# Sequence changes in a minibinder against a LysR-family transcriptional regulator

The target is a LysR-family transcriptional regulator from Pseudomonadota, and the binder is an 80-residue minibinder.

Target sequence: MNETNESLDLNLLRVFLAIWDLRSLTAAGDRLGLTQPAISHALRRLRDRFNDPLFVRAANRMLPTDAAVRLHEPLDQAFAIINRALKERVAFDPQVTQRTFRIAMSDIAEVYSLPQLMTKLTRIAPLARIDVVPLAPDAVVGAMRSGEVDLAIGYVKNGEEDCSSIDIFNDRFVCIVRAGHPIGRTGLRKSNCAGLRFFYARITSPVHHQPIEQWFSDRGAGPQIAVRGHFMVAPEIVRHSDLAAIFPESLALRLHRAKDFRLLDLPFDLPLIEVKVHSHSRFASDMGIKWMCETAAKILKEDG

Starting binder sequence: SNSFDLDMDGLSPKEQKILEKLFDLVLDVVMKAFHKASKPDLEKAKQKIRDYLKENPDLMPGLADFFDKFFAGIKISDDN

Computed backbone of the complex, before any changes:
């Protein structure tokens, strides 16, 4: 006779956990909507599978054996994780979710976005977790398609057909120098930039990276790169030197002790910094991803 | 909370079959750990799960977190 083992195996786990919680075959059957023959058959199958009674009658209760005590935690964890994933797929509740959202962000997007997100998310999704995943722009769409990351904030390469995007805001690049820097009196111009030395953090967006590199490469007329480093250290380098750095305007205005800096326009045109939230169309029915994308966009759009 | 609920109704028939097979593979790992199967046999059972996930990349997004936590947290001790 051919058994429908996969459905019965799921029922076996549900039966084990119900008998564990309720200590009664009758109560477990009532809770699961199963007849007494069905509960008894399931317990018999469990006993055969584990080669152990698992639960034994003592007076008017079913008490777990030592084997059942050892099995309870791993089976409960397996069931709870699957059940949580199913509930989050169908009905998402930010107040109780323990989901880890994996978000692709560049260094600039992370500095920009993550502090603002966490200020609000700790109240509206207190048990959720965020993992930032550092990926090159050309790897992000594939990582979203596979489920390695759930969403991206910033720039993604080749996302137009496979991704949905929400515009958040536009920013611009400026030059930052220390407040007392001599260039601050005149502003930065093509005619006076050759003597200025820069701390340069690589900017990953090609539409910004290429014009900036061209400016530095302009022989005899462009400024020189004195230091190449990570974006995160640029403010402290600028604060304690005559080096300049290219920096997002809105982030510069939020720097600790922002009065220590002077912001200057760049003497050439750059496209605006377009900040967007992206998700892959494969997961359009995932209510957690949808909620996080919409919520992140709202949080990051606010005049702040 | 209702730890006995497992709502399969939101899944397509294909997704239900995939999830049920995955659950059977998970139970096989638990059974082998409980019966103290050899380390090669236990690792083979775990590898079947990894292989099945690669064959079914359209599984629900939460399943990746499930298996990272499940493999890290599964311990069935036979202390004295």
């Amino acid at each position: 006779m051919n058994e429908t083992n996969e459905s019965l195996d799921l029922n076996l786990l549900r039966v084990f956990l119900a008998i564990w919680d309720l200590r009664s075959l009758t109560a477990a059957g009532d809770r699961l909507g199963l007849t007494q023959p069905a509960i008894s058959h399931a317990l018999r199958r469990l006993r055969d599978r584990f080669n152990d009674p698992l639960f034994v009658r003592a007076a008017n209760r079913m008490l777990p054996t030592d084997a059942a005590v050892r099995l309870h935690e791993p089976l409960d964890q397996a069931f709870a994780i699957i059940n949580r994933a199913l509930k989050e797929r169908v009905a998402f509740d930010p107040q109780v979710t323990q989901r880890t959202f994996r978000i692709a962000m560049s260094d600039i997007a992370e500095v920009y976005s993550l502090p603002q997100l966490m200020t609000k998310l700790t109240r509206i999704a207190p048990l959720a977790r965020i993992d930032v995943v550092p990926l090159a722009p050309d790897a992000v769409v594939g990582a979203m398609r596979s489920g390695e990351v759930d969403l991206a904030i910033g720039y993604v390469k080749n996302g137009e057909e496979d991704c949905s995007s929400i515009d958040i805001f536009n920013d611009r690049f400026v030059c930052i120098v220390r407040a007392g820097h001599p260039i601050g009196r005149t502003g930065l111009r093509k005619s006076n930039c050759a003597g200025l030395r820069f701390f340069y953090a690589r900017i990953t967006s090609p539409v910004h990276h290429q014009p900036i590199e061209q400016w530095f490469s302009d022989r005899g007329a462009g400024p020189q790169i004195a230091v190449r480093g990570h974006f995160m250290v640029a403010p402290e380098i600028v604060r304690h030197s005559d080096l300049a750095a290219i920096f997002p305007e809105s982030l510069a205005l939020r720097l600790h002790r922002a009065k220590d800096f002077r912001l200057l326009d760049l003497p050439f045109d750059l496209p605006l910094i377009e900040v967007k939230v992206h998700s892959h169309s494969r997961f359009a029915s995932d209510m957690g991803i949808k909620w996080m994308c919409e919520t992140a966009a709202k949080i990051l759009k606010e005049d702040g | 909370s209702n730890s006995f609920d497992l709502d399969m109704d939101g899944l397509s028939p294909k997704e239900q079959k995939i999830l049920e097979k995955l659950f059977d593979l998970v139970l096989d790992v638990v059974m082998k750990a409980f019966h103290k199967a050899s380390k090669p046999d236990l690792e083979k059972a775990k590898q079947k799960i990894r292989d099945y996930l690669k064959e079914n990349p359209d599984l629900m997004p939460g399943l990746a977190d499930f298996f990272d936590k499940f493999f890290a947290g599964i311990k069935i001790s036979d202390d004295n």

Nothing here was measured: a structure prediction model supplied the poses, and its interface score was used to infer what each sequence change does.

1. Binder Leu19 sits in helix 1 and packs on target Leu86. What happens if L19I keeps the side chain greasy but moves its branch next to the backbone? The substitution is superior by the score to the starting design, the first reference, so it is carried forward. Ile19 still packs on Leu86, so that contact alone does not explain the gain. Elsewhere, binder Ser3 picks up a hydrogen bond to target Asp76 and binder Leu27 packs on target Leu13, while binder Gly10 loses its backbone hydrogen bond to target Arg89. The altered side-chain shape may suit this spot better, but the contacts do not prove it.

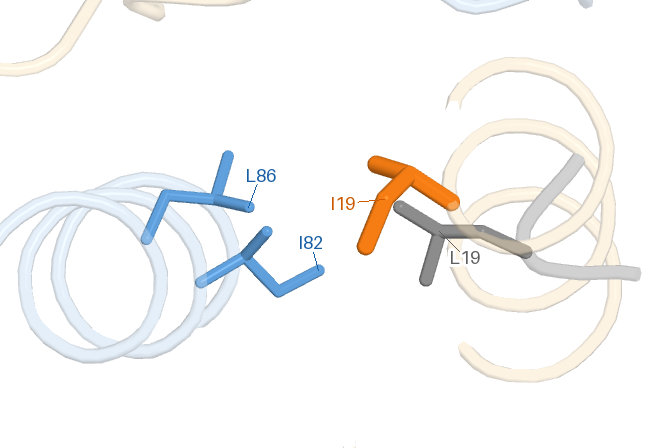
Close-up of L19I, with the old side chain in gray, the new one in orange and target residues Ile82 and Leu86 in blue. In every panel, a dashed line is a polar contact in that particular model; some don't hold up in repeat predictions, and the text doesn't count them.

2. Near the start of the binder, loop residue Phe4 lies against target Leu17, Ala18, Asp21, Arg31 and Leu32. Can F4D, which trades an aromatic ring for a small negative charge, hold its ground there? It scores about level with the reference, which stays unchanged. Asp4 gives up all five contacts and only grazes target Asn83 and Lys87. The contacts do not explain why so large a local loss costs so little; shifts elsewhere, around binder Leu63 and Phe66, are mixed.

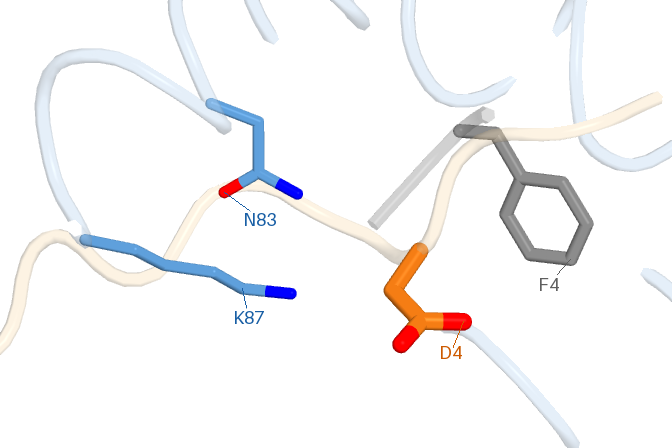
Close-up of F4D, with target residues Asn83 and Lys87.

3. Now four positions change together: S3E/E15Y/F23W/F34I. In the reference, binder Ser3 hydrogen-bonds to target Asp76, Glu15 forms a salt bridge with Arg89, Phe23 packs among Leu10, Leu13, Phe79 and Ile82, and Phe34 covers Phe50, Ala67, Arg70 and Leu71. Does the interface survive? The combination is a far poorer predicted binder, and the reference stands. The model no longer settles on a trustworthy placement, so no new contacts can be read. Glu3 would bring a negative charge towards Asp76, which may hurt, but the trial cannot divide the blame among the four.

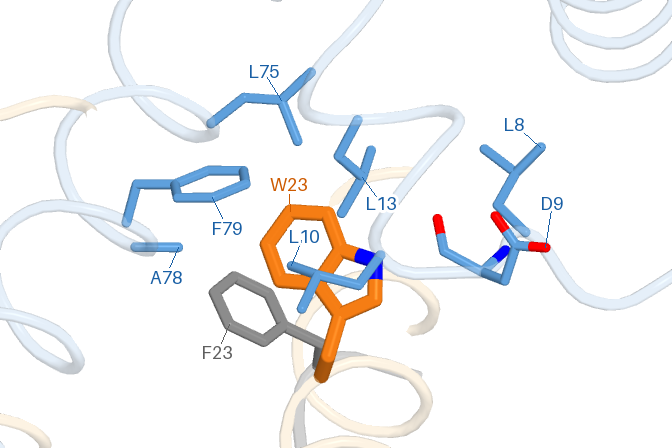
Close-up of F23W, with target residues including Leu10, Leu13, Ala78 and Phe79.

4. What if only the charge at binder position 15 is reversed? In helix 1, Glu15 forms a salt bridge with target Arg89, and E15K puts a positive side chain there instead. The modelled interaction gets weaker, so Glu15 is kept. Lys15 loses the salt bridge and merely brushes target Ala85 and Glu88. The whole pose also shifts, costing the Ser3 hydrogen bond to Asp76 and the packing of Phe4 on Leu17 and Ala18. A likely reason is that Lys and Arg89 carry the same charge and repel.

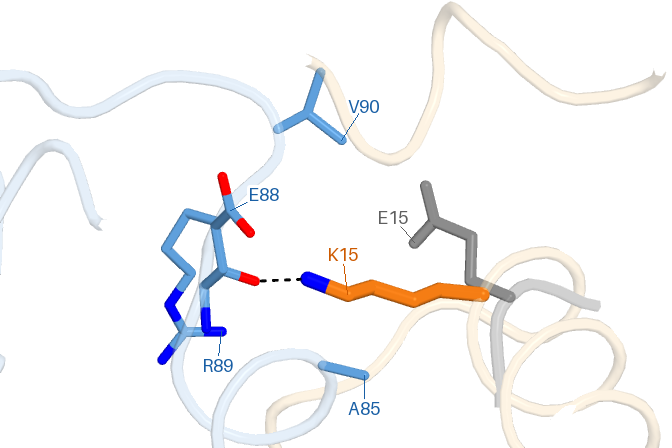
Close-up of E15K, with target residues Ala85, Glu88 and Arg89.

5. Binder Pro61, in the loop before helix 3, packs on target Phe283 and Asp286. Would P61W, with a far larger aromatic surface, grip better? It underperforms the reference in silico and is dropped. Trp61 keeps Asp286 and reaches Glu88 and Arg89, but loses Phe283. Binder Leu27 also loses target Leu13, and Phe66 loses Ala85. The bulk of Trp may disturb a fit that the compact Pro allows.

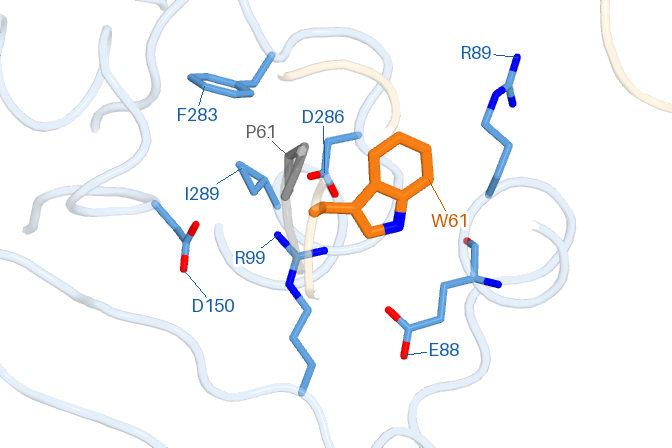
Close-up of P61W, with target residues Glu88, Arg89, Phe283 and Asp286.

6. In the same loop, binder Pro57 packs on target Arg282 and Phe283. Could P57E, with a negative charge near an Arg, do more? The score barely moves, and the reference remains as it was. Glu57 finds no lasting partner on the target, not even Arg282. Its missing contacts seem to matter little, perhaps because the Pro packing contributes only modestly.

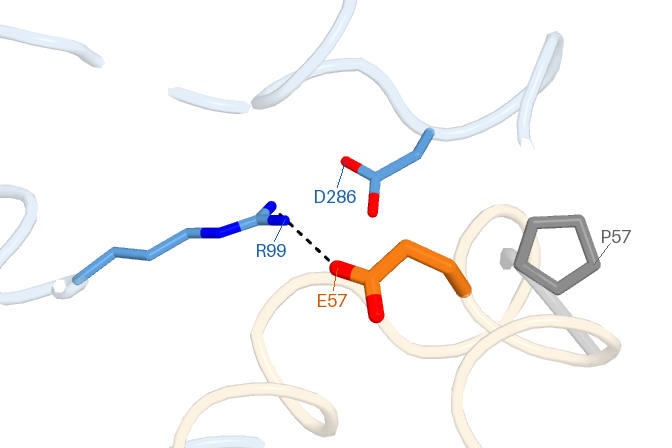
Close-up of P57E, with target residues Arg99 and Asp286.

7. Consider E15Y/V30I/M31L/L59V: one charged residue becomes aromatic, and three greasy ones become other greasy ones. Is this a gentle repacking or a costly one? The set is inferior by the score, and none of it is carried forward. Ile30 still packs on target Leu75, Leu31 still packs on Arg49 and Phe50, and Val59 gains a backbone hydrogen bond to Arg89. Tyr15 packs on Arg89 but, being uncharged, cannot replace the salt bridge. That loss is a plausible cause, though the four changes are not separated.

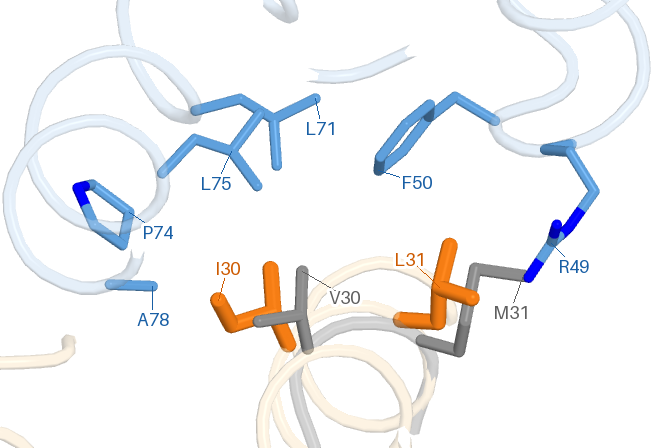
Close-up of V30I and M31L, with target residues Arg49, Phe50 and Leu75.

8. Binder Met8, in the N-terminal loop, has no lasting contact with the target. Does M8W help by offering a broad aromatic ring? The prediction is essentially unchanged, and Met8 stays. Trp8 does pack on target Leu10, but binder Phe66 lets go of Ala85. One new contact at the edge may simply be offset by small changes elsewhere.

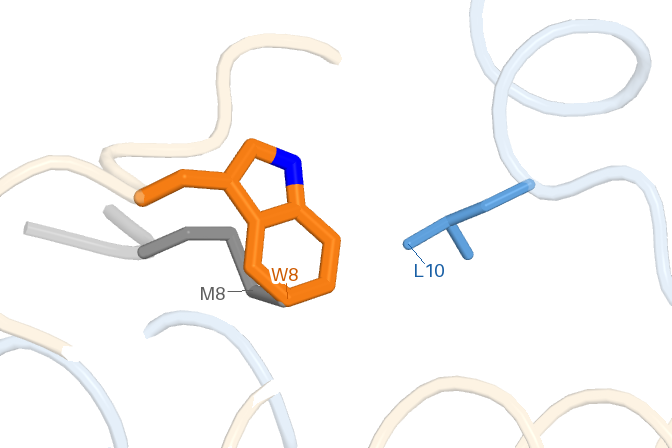
Close-up of M8W, with target residue Leu10.

9. Binder Phe23, in helix 1, packs on target Leu10, Leu13, Phe79 and Ile82. What does F23L do by shrinking the side chain while keeping it nonpolar? It outperforms the reference in silico and becomes part of it. Leu23 keeps Phe79 and Ile82, gives up Leu10 and Leu13, and touches Asn11. Around it, Phe4 gains a backbone hydrogen bond to target Arg14, Leu6 packs on Arg14, and Leu27 moves from Leu13 to Leu12. The smaller side chain may let its neighbours settle closer.

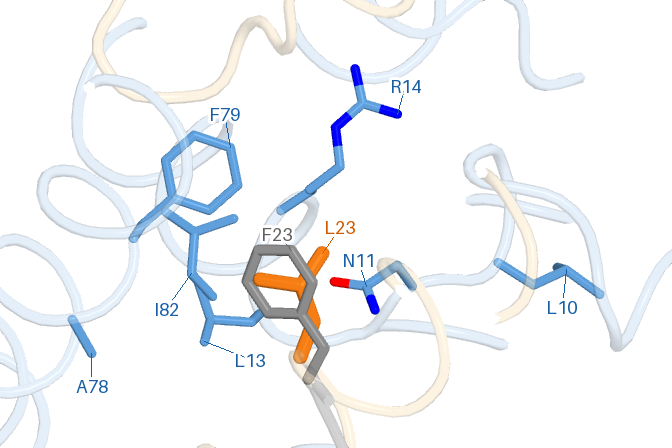
Close-up of F23L, with target residues Leu10, Asn11, Leu13, Phe79 and Ile82.

10. Helix 3 of the binder places Phe70 against target Pro74, Gln77, Ala78 and Ile81. Can F70W improve on a ring that already fits? The modelled interaction gets stronger, and Trp70 joins the reference. All four packing contacts remain, and the Trp side chain adds a hydrogen bond to the backbone of Pro74. Phe has no polar group in its side chain to form such a bond, which probably accounts for some of the gain.

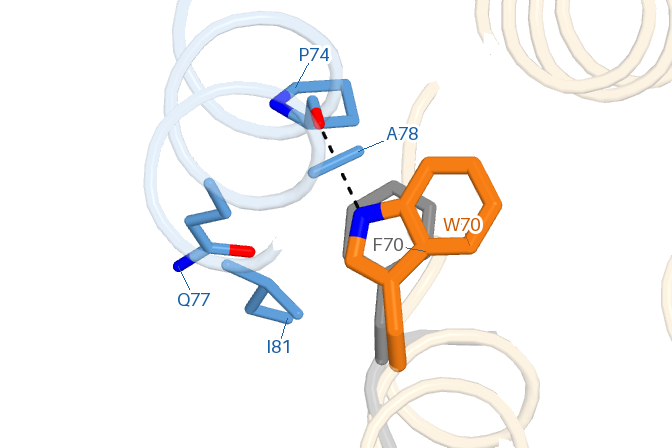
Close-up of F70W, with target residues Pro74, Gln77, Ala78 and Ile81.

11. Binder Leu59, in the loop before helix 3, packs on target Arg89. Would L59D, an acid beside an Arg, be an upgrade? It is a poorer predicted binder, so Leu59 remains. Asp59 makes a backbone hydrogen bond to Arg89, but its side chain forms no salt bridge there. Phe4 also loses Leu32, and Met31 loses Arg49. Leu's nonpolar packing has probably been given up without a charge pairing in return.

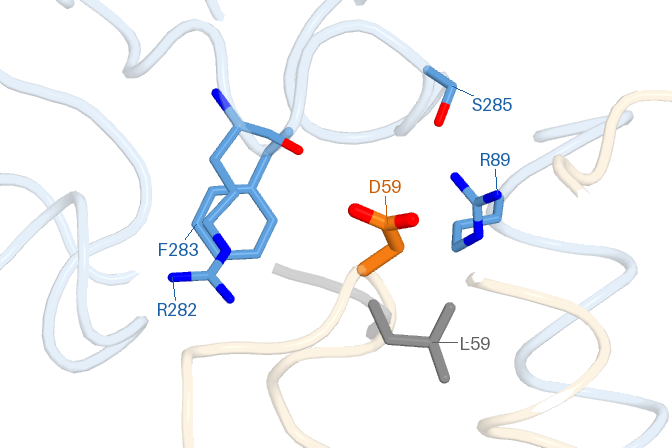
Close-up of L59D, with target residues Arg89, Arg282 and Phe283.

12. In helix 3, binder Leu63 packs on target Ile81. If L63R swaps that greasy contact for a long, positive side chain, which way does the balance tip? Neither way to any clear degree, and Leu63 is retained. Arg63 forms a salt bridge with target Glu88 but also lies against Arg99, which has the same charge. Attraction and repulsion may roughly cancel.

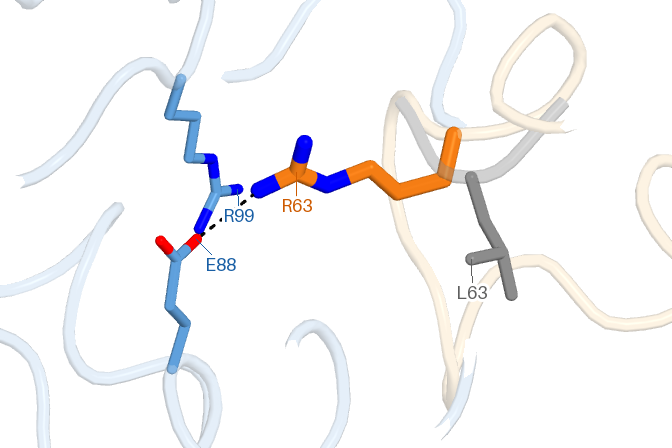
Close-up of L63R, with target residues Glu88 and Arg99.

13. Another foursome, D5E/H35L/F66G/I76P, lengthens an acid, removes a polar ring, strips a side chain and stiffens a loop. How does the sum come out? It is inferior by the score, and the reference keeps all four original residues. Glu5 keeps the backbone hydrogen bond to target Asn83 and adds a salt bridge with Arg31. In contrast, Leu35 loses a side-chain hydrogen bond to the backbone of Arg49 and packing on Phe50, Gly66 only skims Ile81, and Pro76 loses Leu71 and Pro74. The lost contacts probably outweigh the new salt bridge, but no single change can be blamed.

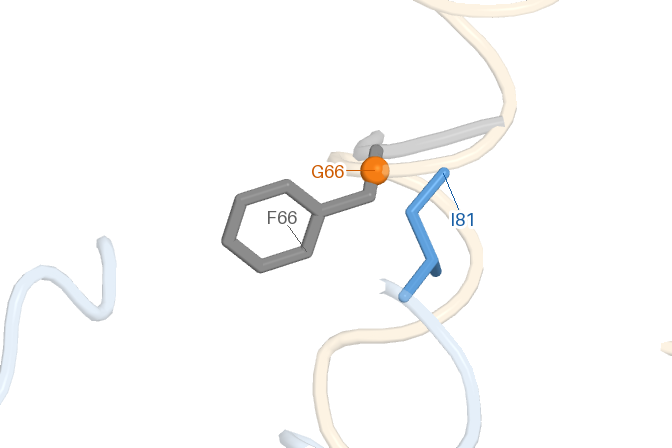
Close-up of F66G, with target residue Ile81.

14. What of F4Y/D7P/M31E/M60L, spread over the N-terminal loop, helix 1 and the loop before helix 3? The combination is a better predicted binder, and all four substitutions are adopted. Tyr4 keeps target Leu17, Ala18, Asp21 and Arg31, loses Leu22 and Leu32, and has a backbone hydrogen bond to Arg14. Pro7 gives up a backbone hydrogen bond to Asn83 but packs on Leu86 as well as Lys87. Glu31 still packs on Arg49 and Phe50 and adds a salt bridge with Arg49, while Leu60 packs on Leu86 instead of Ala85. The opposite charges at Glu31 and Arg49 offer a plausible reason, though the trial does not isolate them.

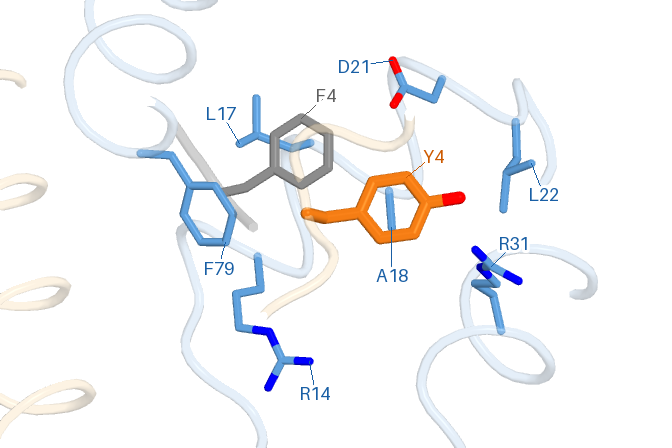
Close-up of F4Y, with target residues Arg14, Leu17, Ala18, Asp21 and Arg31.

The best design overall is this last one, carrying L19I, F23L, F70W and F4Y/D7P/M31E/M60L. It is predicted to be far better than the starting design.

Final binder sequence: SNSYDLPMDGLSPKEQKIIEKLLDLVLDVVEKAFHKASKPDLEKAKQKIRDYLKENPDLLPGLADFFDKWFAGIKISDDN

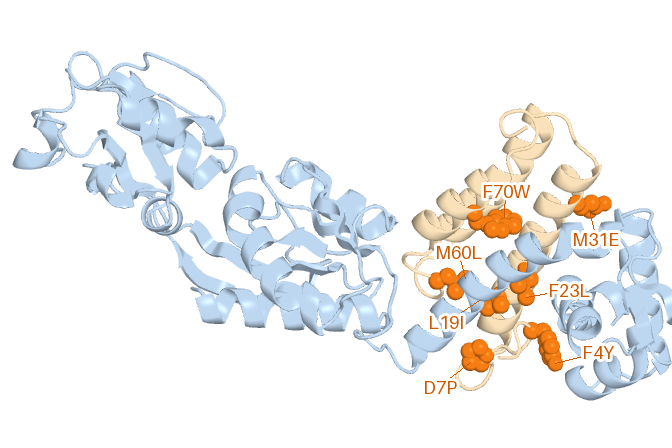
The whole final complex, with the target in pale blue, the binder in pale orange and the side chains that differ from the start as orange spheres.

What does this target want from a binder? The predictions favor a nonpolar helix 1 face, with Ile19 on target Leu86 and a compact Leu23 near Phe79. They also favor an acid at position 15 to pair with Arg89: Lys alone is worse, and Tyr appears only in sets that lose. Glu31 opposite Arg49 looks promising, but it arrived with three other changes. In helix 3, Trp70 is favored for combining broad packing with a hydrogen bond to Pro74's backbone.

In the loop before helix 3, Leu59 and compact Pro61 are preferred over Asp and Trp. Positions 8, 57 and 63 tolerate the single changes tried. Position 4 is less settled: Tyr belongs to a winning set, yet Asp alone costs little. Phe34, His35, Phe66 and Ile76 are sensible to keep, since sets replacing them lose, though their separate worth is untested. Above all, avoid positive charge facing Arg89, and do not assume that extra bulk or an acid near an Arg will help unless the modelled contacts support it.